Mutating a nanobody against a phage tail protein

The surface that the nanobody covered on its target, a phage tail protein, was made mostly of helices and the loops beside them. It mixed leucine, isoleucine and phenylalanine with polar and charged residues.

Target sequence, possibly one domain of the protein: MQNTQKIKLKAGVQSGKTTISELTIRKPLTGDLRGVKLLDFIELDIDSLAKVLPRITTPQIAEHEVFALDLIDLSEITQVIASFLSETSKNAPTEFPSA

Starting nanobody (VHH): QVQLQESGGGLVAAGGSLRLSCAASGNLPSATFMGWYRQAPGKERELVASIWDEYAPDYADSVKGRFTISRDNAKNTVYLAMASLKPEDTAVYYCAAIDVNRAMARGGTGNAVDYWGQGTQVTVSS

Here is the predicted structure of the unmutated complex.
Amino acid sequence: MQNTQKIKLKAGVQSGKTTISELTIRKPLTGDLRGVKLLDFIELDIDSLAKVLPRITTPQIAEHEVFALDLIDLSEITQVIASFLSETSKNAPTEFPSA
Amino acid sequence: QVQLQESGGGLVAAGGSLRLSCAASGNLPSATFMGWYRQAPGKERELVASIWDEYAPDYADSVKGRFTISRDNAKNTVYLAMASLKPEDTAVYYCAAIDVNRAMARGGTGNAVDYWGQGTQVTVSS
Repeated sequence: MQNTQKIKLKAGVQSGKTTISELTIRKPLTGDLRGVKLLDFIELDIDSLAKVLPRITTPQIAEHEVFALDLIDLSEITQVIASFLSETSKNAPTEFPSA
Repeated sequence: QVQLQESGGGLVAAGGSLRLSCAASGNLPSATFMGWYRQAPGKERELVASIWDEYAPDYADSVKGRFTISRDNAKNTVYLAMASLKPEDTAVYYCAAIDVNRAMARGGTGNAVDYWGQGTQVTVSS
């Protein structure tokens, strides 16, 4: 299973004196969601994304830079994240919720 | 089609305990988020506890340390163990399910729960 994906940003991220035009995004793990409510992340809450994205992007984008993302770039980033979680939804021995 | 049925509510004295159950019928997708919500009279429905497959459970601050969400794979059932109950916990408790893949594919435009249970009343007396 692929756990990283590189993307080219349309607008890019201004970071100090440079513009980040490419990001490598990795699949979030439990520790990447530290301090973030699961439902808020699932609903793509921007405050939640601003905490998670710095933990899973290379080069690292800072929290304030997430708030400054062009919506086209944000949309592409979130689609990558969703694709990782779709891959983890494959049938496993415990695929049914314990409910 | 998934149906959720809550049970285990009732009247209990402050400081007491209850265990709610949510039995699911039908097939749930493997990436299903399960949550317990509650709605006190005149208040908005709020998420109290949630469990999602590989991630640690989440709790509202008001119940952290007193409530525990758990899952029984064999019975297709999610539980909410409630201890040290307070009158402020009085509410109708609802089981809820979200297909996370569908929710994220919608681009965060809705946080609508895909499936709700009927609700079970919990009343905590002084």

Residues were numbered sequentially along each chain, without an antibody numbering scheme. All structures and outcomes were computed predictions, and none was measured. Each trial mutated the template, meaning the best design up to that point.

Trial 1 was A56Y, in the binder's CDR2. The starting design had no reliable placement on the target, so the alanine's contacts were unknown. The predicted binding verdict for A56Y: worsened. The variant could not be placed reliably either, which left no contacts to explain the loss. The starting design remained the template.

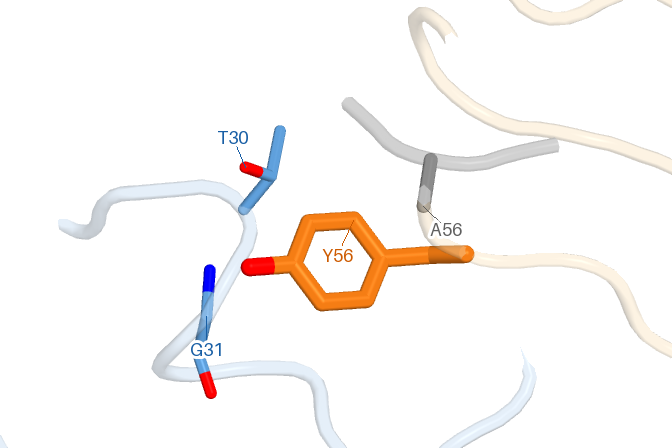
A56Y near target T30 and G31, with the old side chain in gray, the new one in orange and target residues in blue. Each close-up shows one of several predicted models, with close polar atoms joined by dashes; a bond that most other predictions lack is treated as absent in the text.

Trial 2 was A105R, in CDR3, again at an alanine with unknown contacts. For this variant, the interface was predicted to bind better. The nanobody now took a defined pose, with R105 hydrogen bonded to target Q79. The long polar side chain probably reached a partner that alanine could not. A105R entered the template.

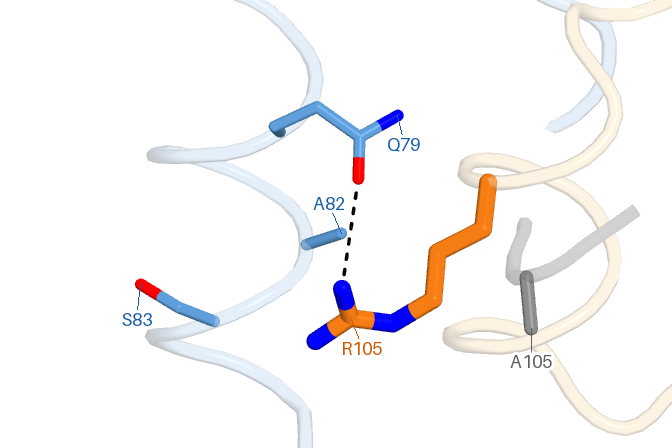
A105R with target Q79, A82 and S83.

Trial 3 was G108M, at a CDR3 glycine that grazed target E43 and L44. According to the model, G108M likely had little effect on binding. The pose shifted, and the methionine only brushed target E43, apparently finding no pocket to fill. The mutation was not kept.

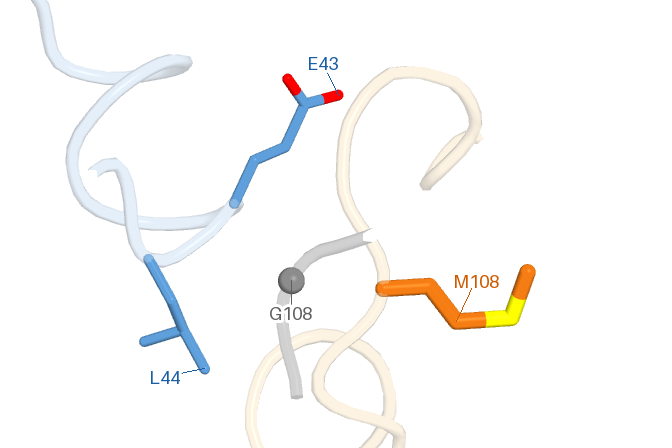
G108M beside target E43 and L44.

Trial 4 was F33I, at a CDR1 phenylalanine that packed against target L38, L39 and I42. The computed verdict on binding: worsened. The variant lost its defined pose and was dropped. Isoleucine is also hydrophobic, so the trouble may have been shape, since it branches right next to the backbone.

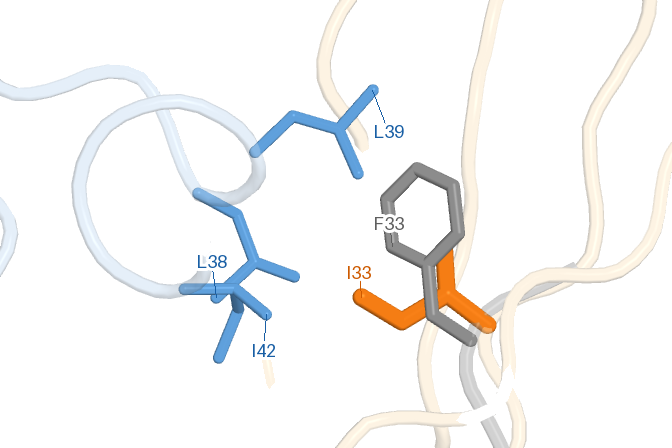
F33I with target L38, L39 and I42.

Trial 5 was P57I/G108W/G110H. In CDR2, P57 rested on target F96. In CDR3, G108 grazed target E43 and L44, and G110 grazed target E43. This variant was predicted to bind far worse, and no dependable pose emerged. Replacing a proline and two glycines could have disturbed both loops, but no single mutation could be blamed. The template stayed as it was.

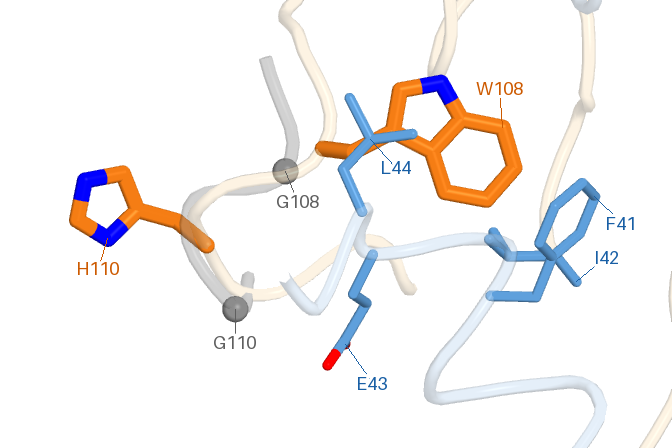
G108W and G110H laid onto the earlier design's pose, with target F41, I42, E43 and L44.

Trial 6 was A56M. In the current template, A56 lightly touched target T30 and L38. The model indicated that A56M likely diminished binding greatly. The variant had no trustworthy pose and was discarded. The alanine's light contact may have reflected a tight space with little room for a longer side chain.

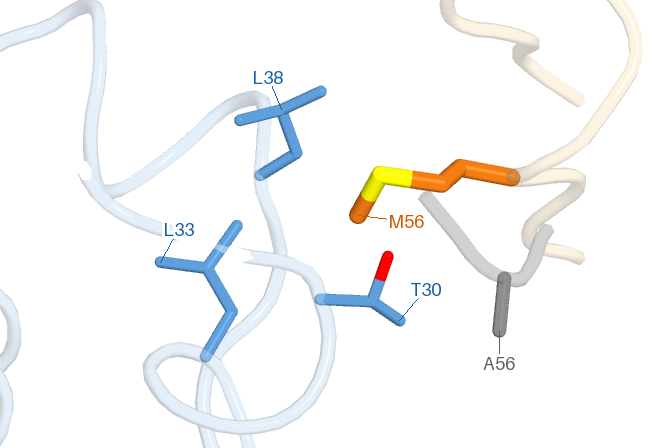
A56M with target T30, L33 and L38.

Trial 7 was A56I, at the same alanine beside target T30 and L38. The predicted binding verdict: greatly worsened. Again the nanobody could not be placed with confidence. Aromatic, flexible and branched replacements had all lost ground, suggesting that this position needed a small residue, and the template kept its alanine.

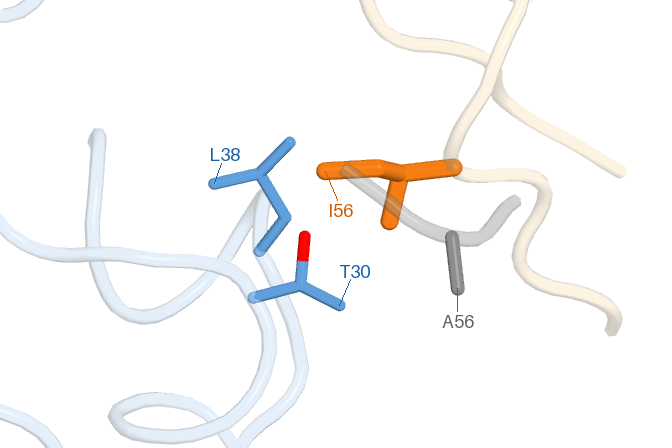
A56I with target T30 and L38.

Trial 8 was G108N, at the glycine that skimmed target E43 and L44. For this variant, the modelled interface bound about as well as the template's. Asparagine made only glancing contact with target E43 and seemed to find no hydrogen bond partner on the target. It was not carried forward.

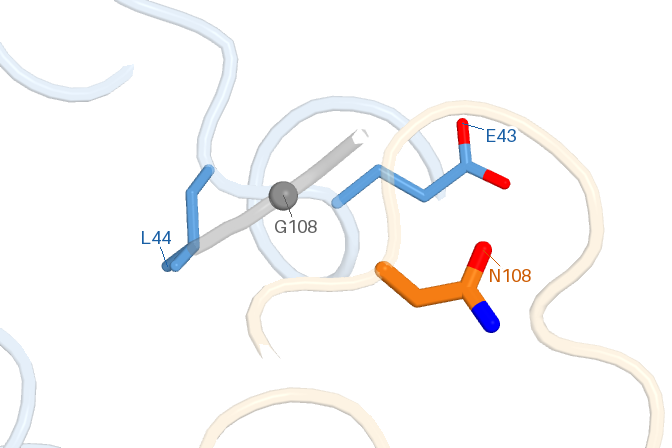
G108N beside target E43 and L44.

Trial 9 was F33R/I51V/G108Y. F33 lay against target L38, L39 and I42, the CDR2 residue I51 lay against target F96, and G108 grazed target E43 and L44. By the model's account, the combination likely weakened binding severely. No reliable pose remained, and the set was dropped. Placing a charged arginine on a hydrophobic patch was a plausible cause, although this trial did not isolate it.

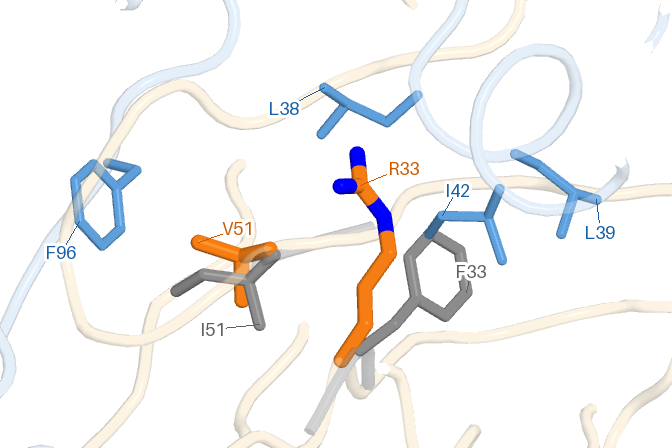
F33R and I51V laid onto the earlier design's pose, with target L38, L39, I42 and F96.

Trial 10 was G108E, once more at the glycine bordering target E43 and L44. The computed binding verdict: steady. The pose shifted, and the glutamate made no lasting contact with the target. Binder R105 now bonded to target Q79 through its backbone instead of its side chain. With methionine, asparagine and glutamate all about neutral, position 108 appeared to sit at the rim of the interface. The template retained glycine.

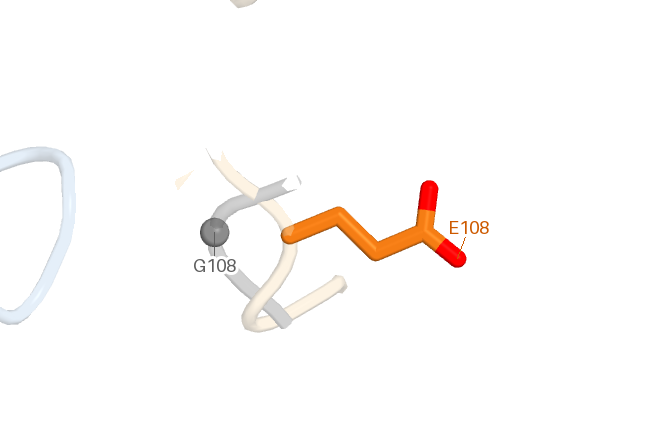
G108E with the old binder laid onto the new pose and no target residue close enough to be drawn.

Trial 11 was N101A, in CDR3. The asparagine hydrogen bonded to the backbone of target A82 and packed against target S86. The N101A interface was predicted to bind better. In a shifted pose, the alanine sat against target L85 and S86, binder N76 gained contact with target F96, and binder R105 lost its bond to target Q79. A small nonpolar side chain may have let the loop settle against this helix well enough to outweigh the lost hydrogen bonds. N101A joined A105R in the template.

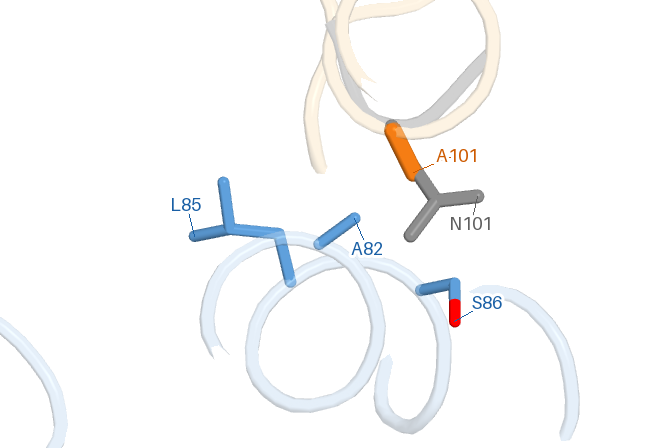
N101A with target A82, L85 and S86, the old binder laid onto the new pose.

Trial 12 was A103Y, at a CDR3 alanine that just reached target I42. The model suggested that A103Y likely left binding about the same. The tyrosine packed against target I42 and E43, binder I98 gained contact with target I42, and the backbone of binder M104 hydrogen bonded to target Q79. These added contacts did not explain the flat result, and the mutation was not kept.

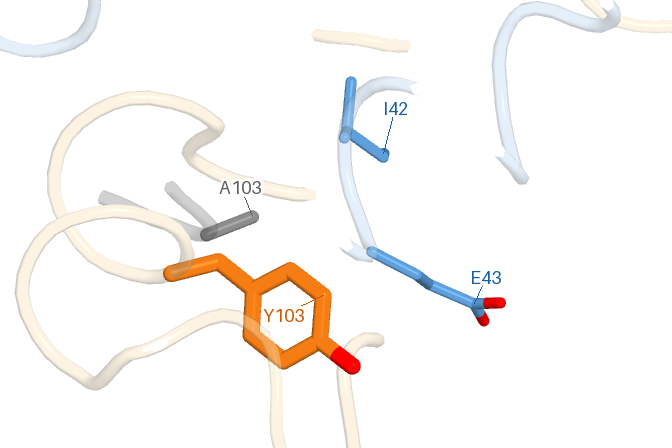
A103Y with target I42 and E43.

Trial 13 was N27L, at a CDR1 asparagine in faint contact with target F96. The predicted verdict on binding: steady. The leucine had no persistent contact with the target, so the position was probably too peripheral to matter much. The template was unchanged.

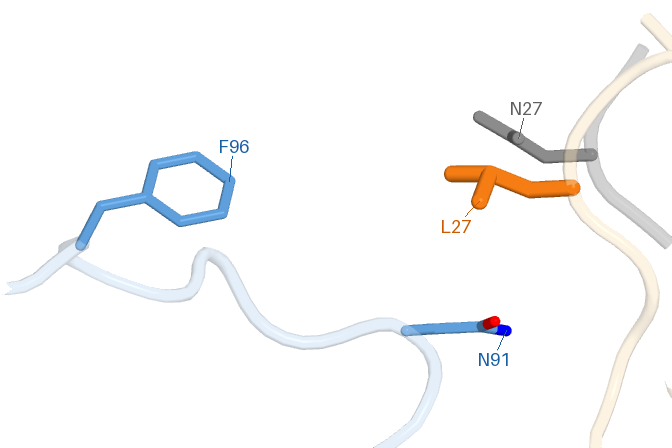
N27L with target N91 and F96.

Trial 14 was W52F, in CDR2. The tryptophan packed against a broad hydrophobic patch of target L33, L38, F41, I42 and L85. For the W52F variant, the interface was computed to bind better. The pose shifted, and the phenylalanine touched only target L38 and L85. Elsewhere, binder A31 met target S86, binder E54 hydrogen bonded to target S89, and binder Y55 met target L85. Binder A101 lost its packing against target L85 and S86, as did binder M104 against target F41. The smaller ring may have preserved the hydrophobic contact while letting CDR1 and CDR2 seat more closely. W52F was added to the template.

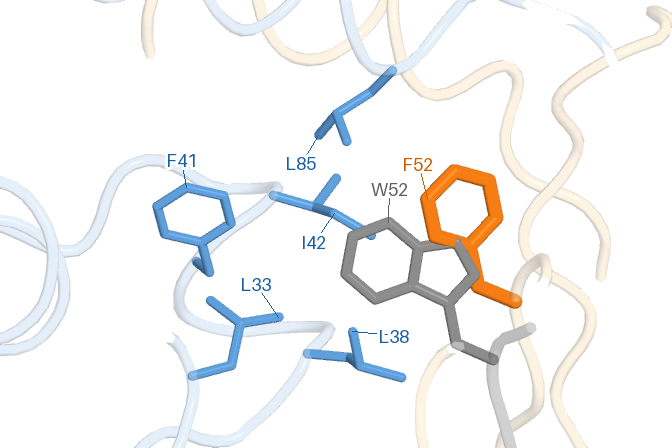
W52F with target L33, L38, F41, I42 and L85.

Trial 15 was E54L/D58L/G108K. In CDR2, E54 hydrogen bonded to target S89 and N91 and packed against that serine. D58, in the same loop, lay against target K37 and L38 and hydrogen bonded to the latter's backbone. G108 grazed target E43 and L44. According to the model, the set likely diminished binding sharply. It had no dependable pose and was dropped. Leucine side chains could not replace the hydrogen bonds of either acid, a possible cause that this trial alone could not establish.

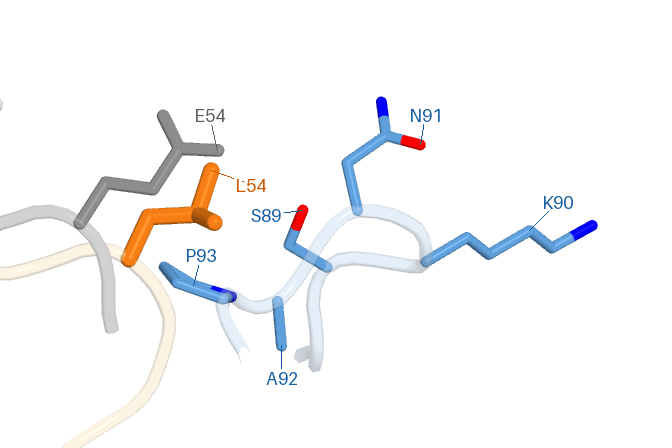
E54L with target S89, K90, N91, A92 and P93.

Trial 16 was D58L alone, at the aspartate that contacted target K37 and L38. The predicted binding verdict: greatly worsened. The defined pose disappeared again, probably because the aspartate's bond to the target backbone had anchored CDR2. D58L was thus enough for a large loss, and the separate effects of E54L and G108K remained unknown. The template kept D58.

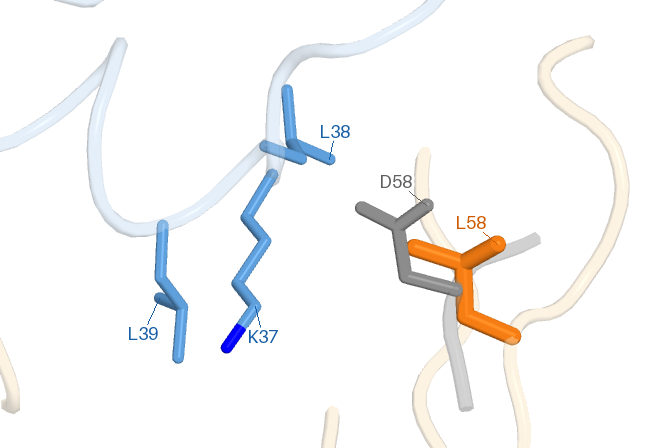
D58L with target K37, L38 and L39.

Trial 17 was A31G/F33L/A112L. In CDR1, A31 rested on target S86, and F33 on target L38, L39 and I42. In CDR3, A112 rested on target E43. This variant was predicted to bind better. The backbone of binder G31 hydrogen bonded to target T88, binder L33 held on to target L38 and L39, and binder L112 stayed against target E43. Binder A101 gained packing against target A82 and S86, while binder D58 lost its packing against target L38. Glycine may have let CDR1 approach the target loop, and leucine may have fitted where isoleucine had not. However, the template had changed since F33I, and none of these mutations was tested alone. All three were kept.

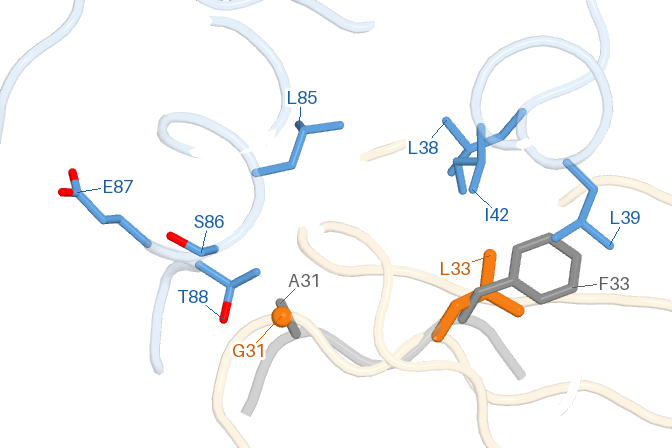
F33L and A31G with target L38, L39, I42 and L85 through T88.

The best design overall was A31G/F33L/W52F/N101A/A105R/A112L. It was predicted to bind far better than the start, and its interface was modelled with confidence.

Final nanobody: QVQLQESGGGLVAAGGSLRLSCAASGNLPSGTLMGWYRQAPGKERELVASIFDEYAPDYADSVKGRFTISRDNAKNTVYLAMASLKPEDTAVYYCAAIDVARAMRRGGTGNLVDYWGQGTQVTVSS

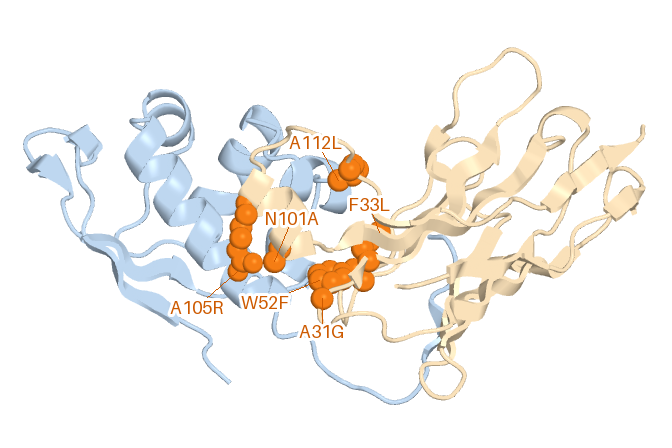
The whole final complex, with the target in pale blue, the binder in pale orange and the side chains that differ from the start as orange spheres.

The predictions favored a binder that covered the target's hydrophobic helices with nonpolar side chains of suitable size. Binder L33 and framework L47 met target L39, binder L33 and F52 met target L38, and binder F52 and V100 met target L85. Binder M104 lay across target I42, L44, I81 and A82, while binder Y55 packed against target P28, L29, T30, L33 and L85. Phenylalanine was favored over tryptophan at binder position 52, and alanine over asparagine at 101.

Around that core, the predictions favored hydrogen bonds, often to the target backbone. Binder D58, bonded to target L38, had the clearest support. Binder S30 bonded to target S86 and T88, and binder G31, D53, Y55 and Y59 bonded to target T88, S89, P28 and K37, respectively, though these were not tested individually. Arginine at binder position 105 helped early but was not among the final contacts.

The predictions argued against enlarging binder A56, replacing binder D58 with leucine, and placing isoleucine, or possibly arginine, at binder position 33. Single mutations at binder positions 27, 103 and 108 brought no clear predicted gain, even when they added contacts.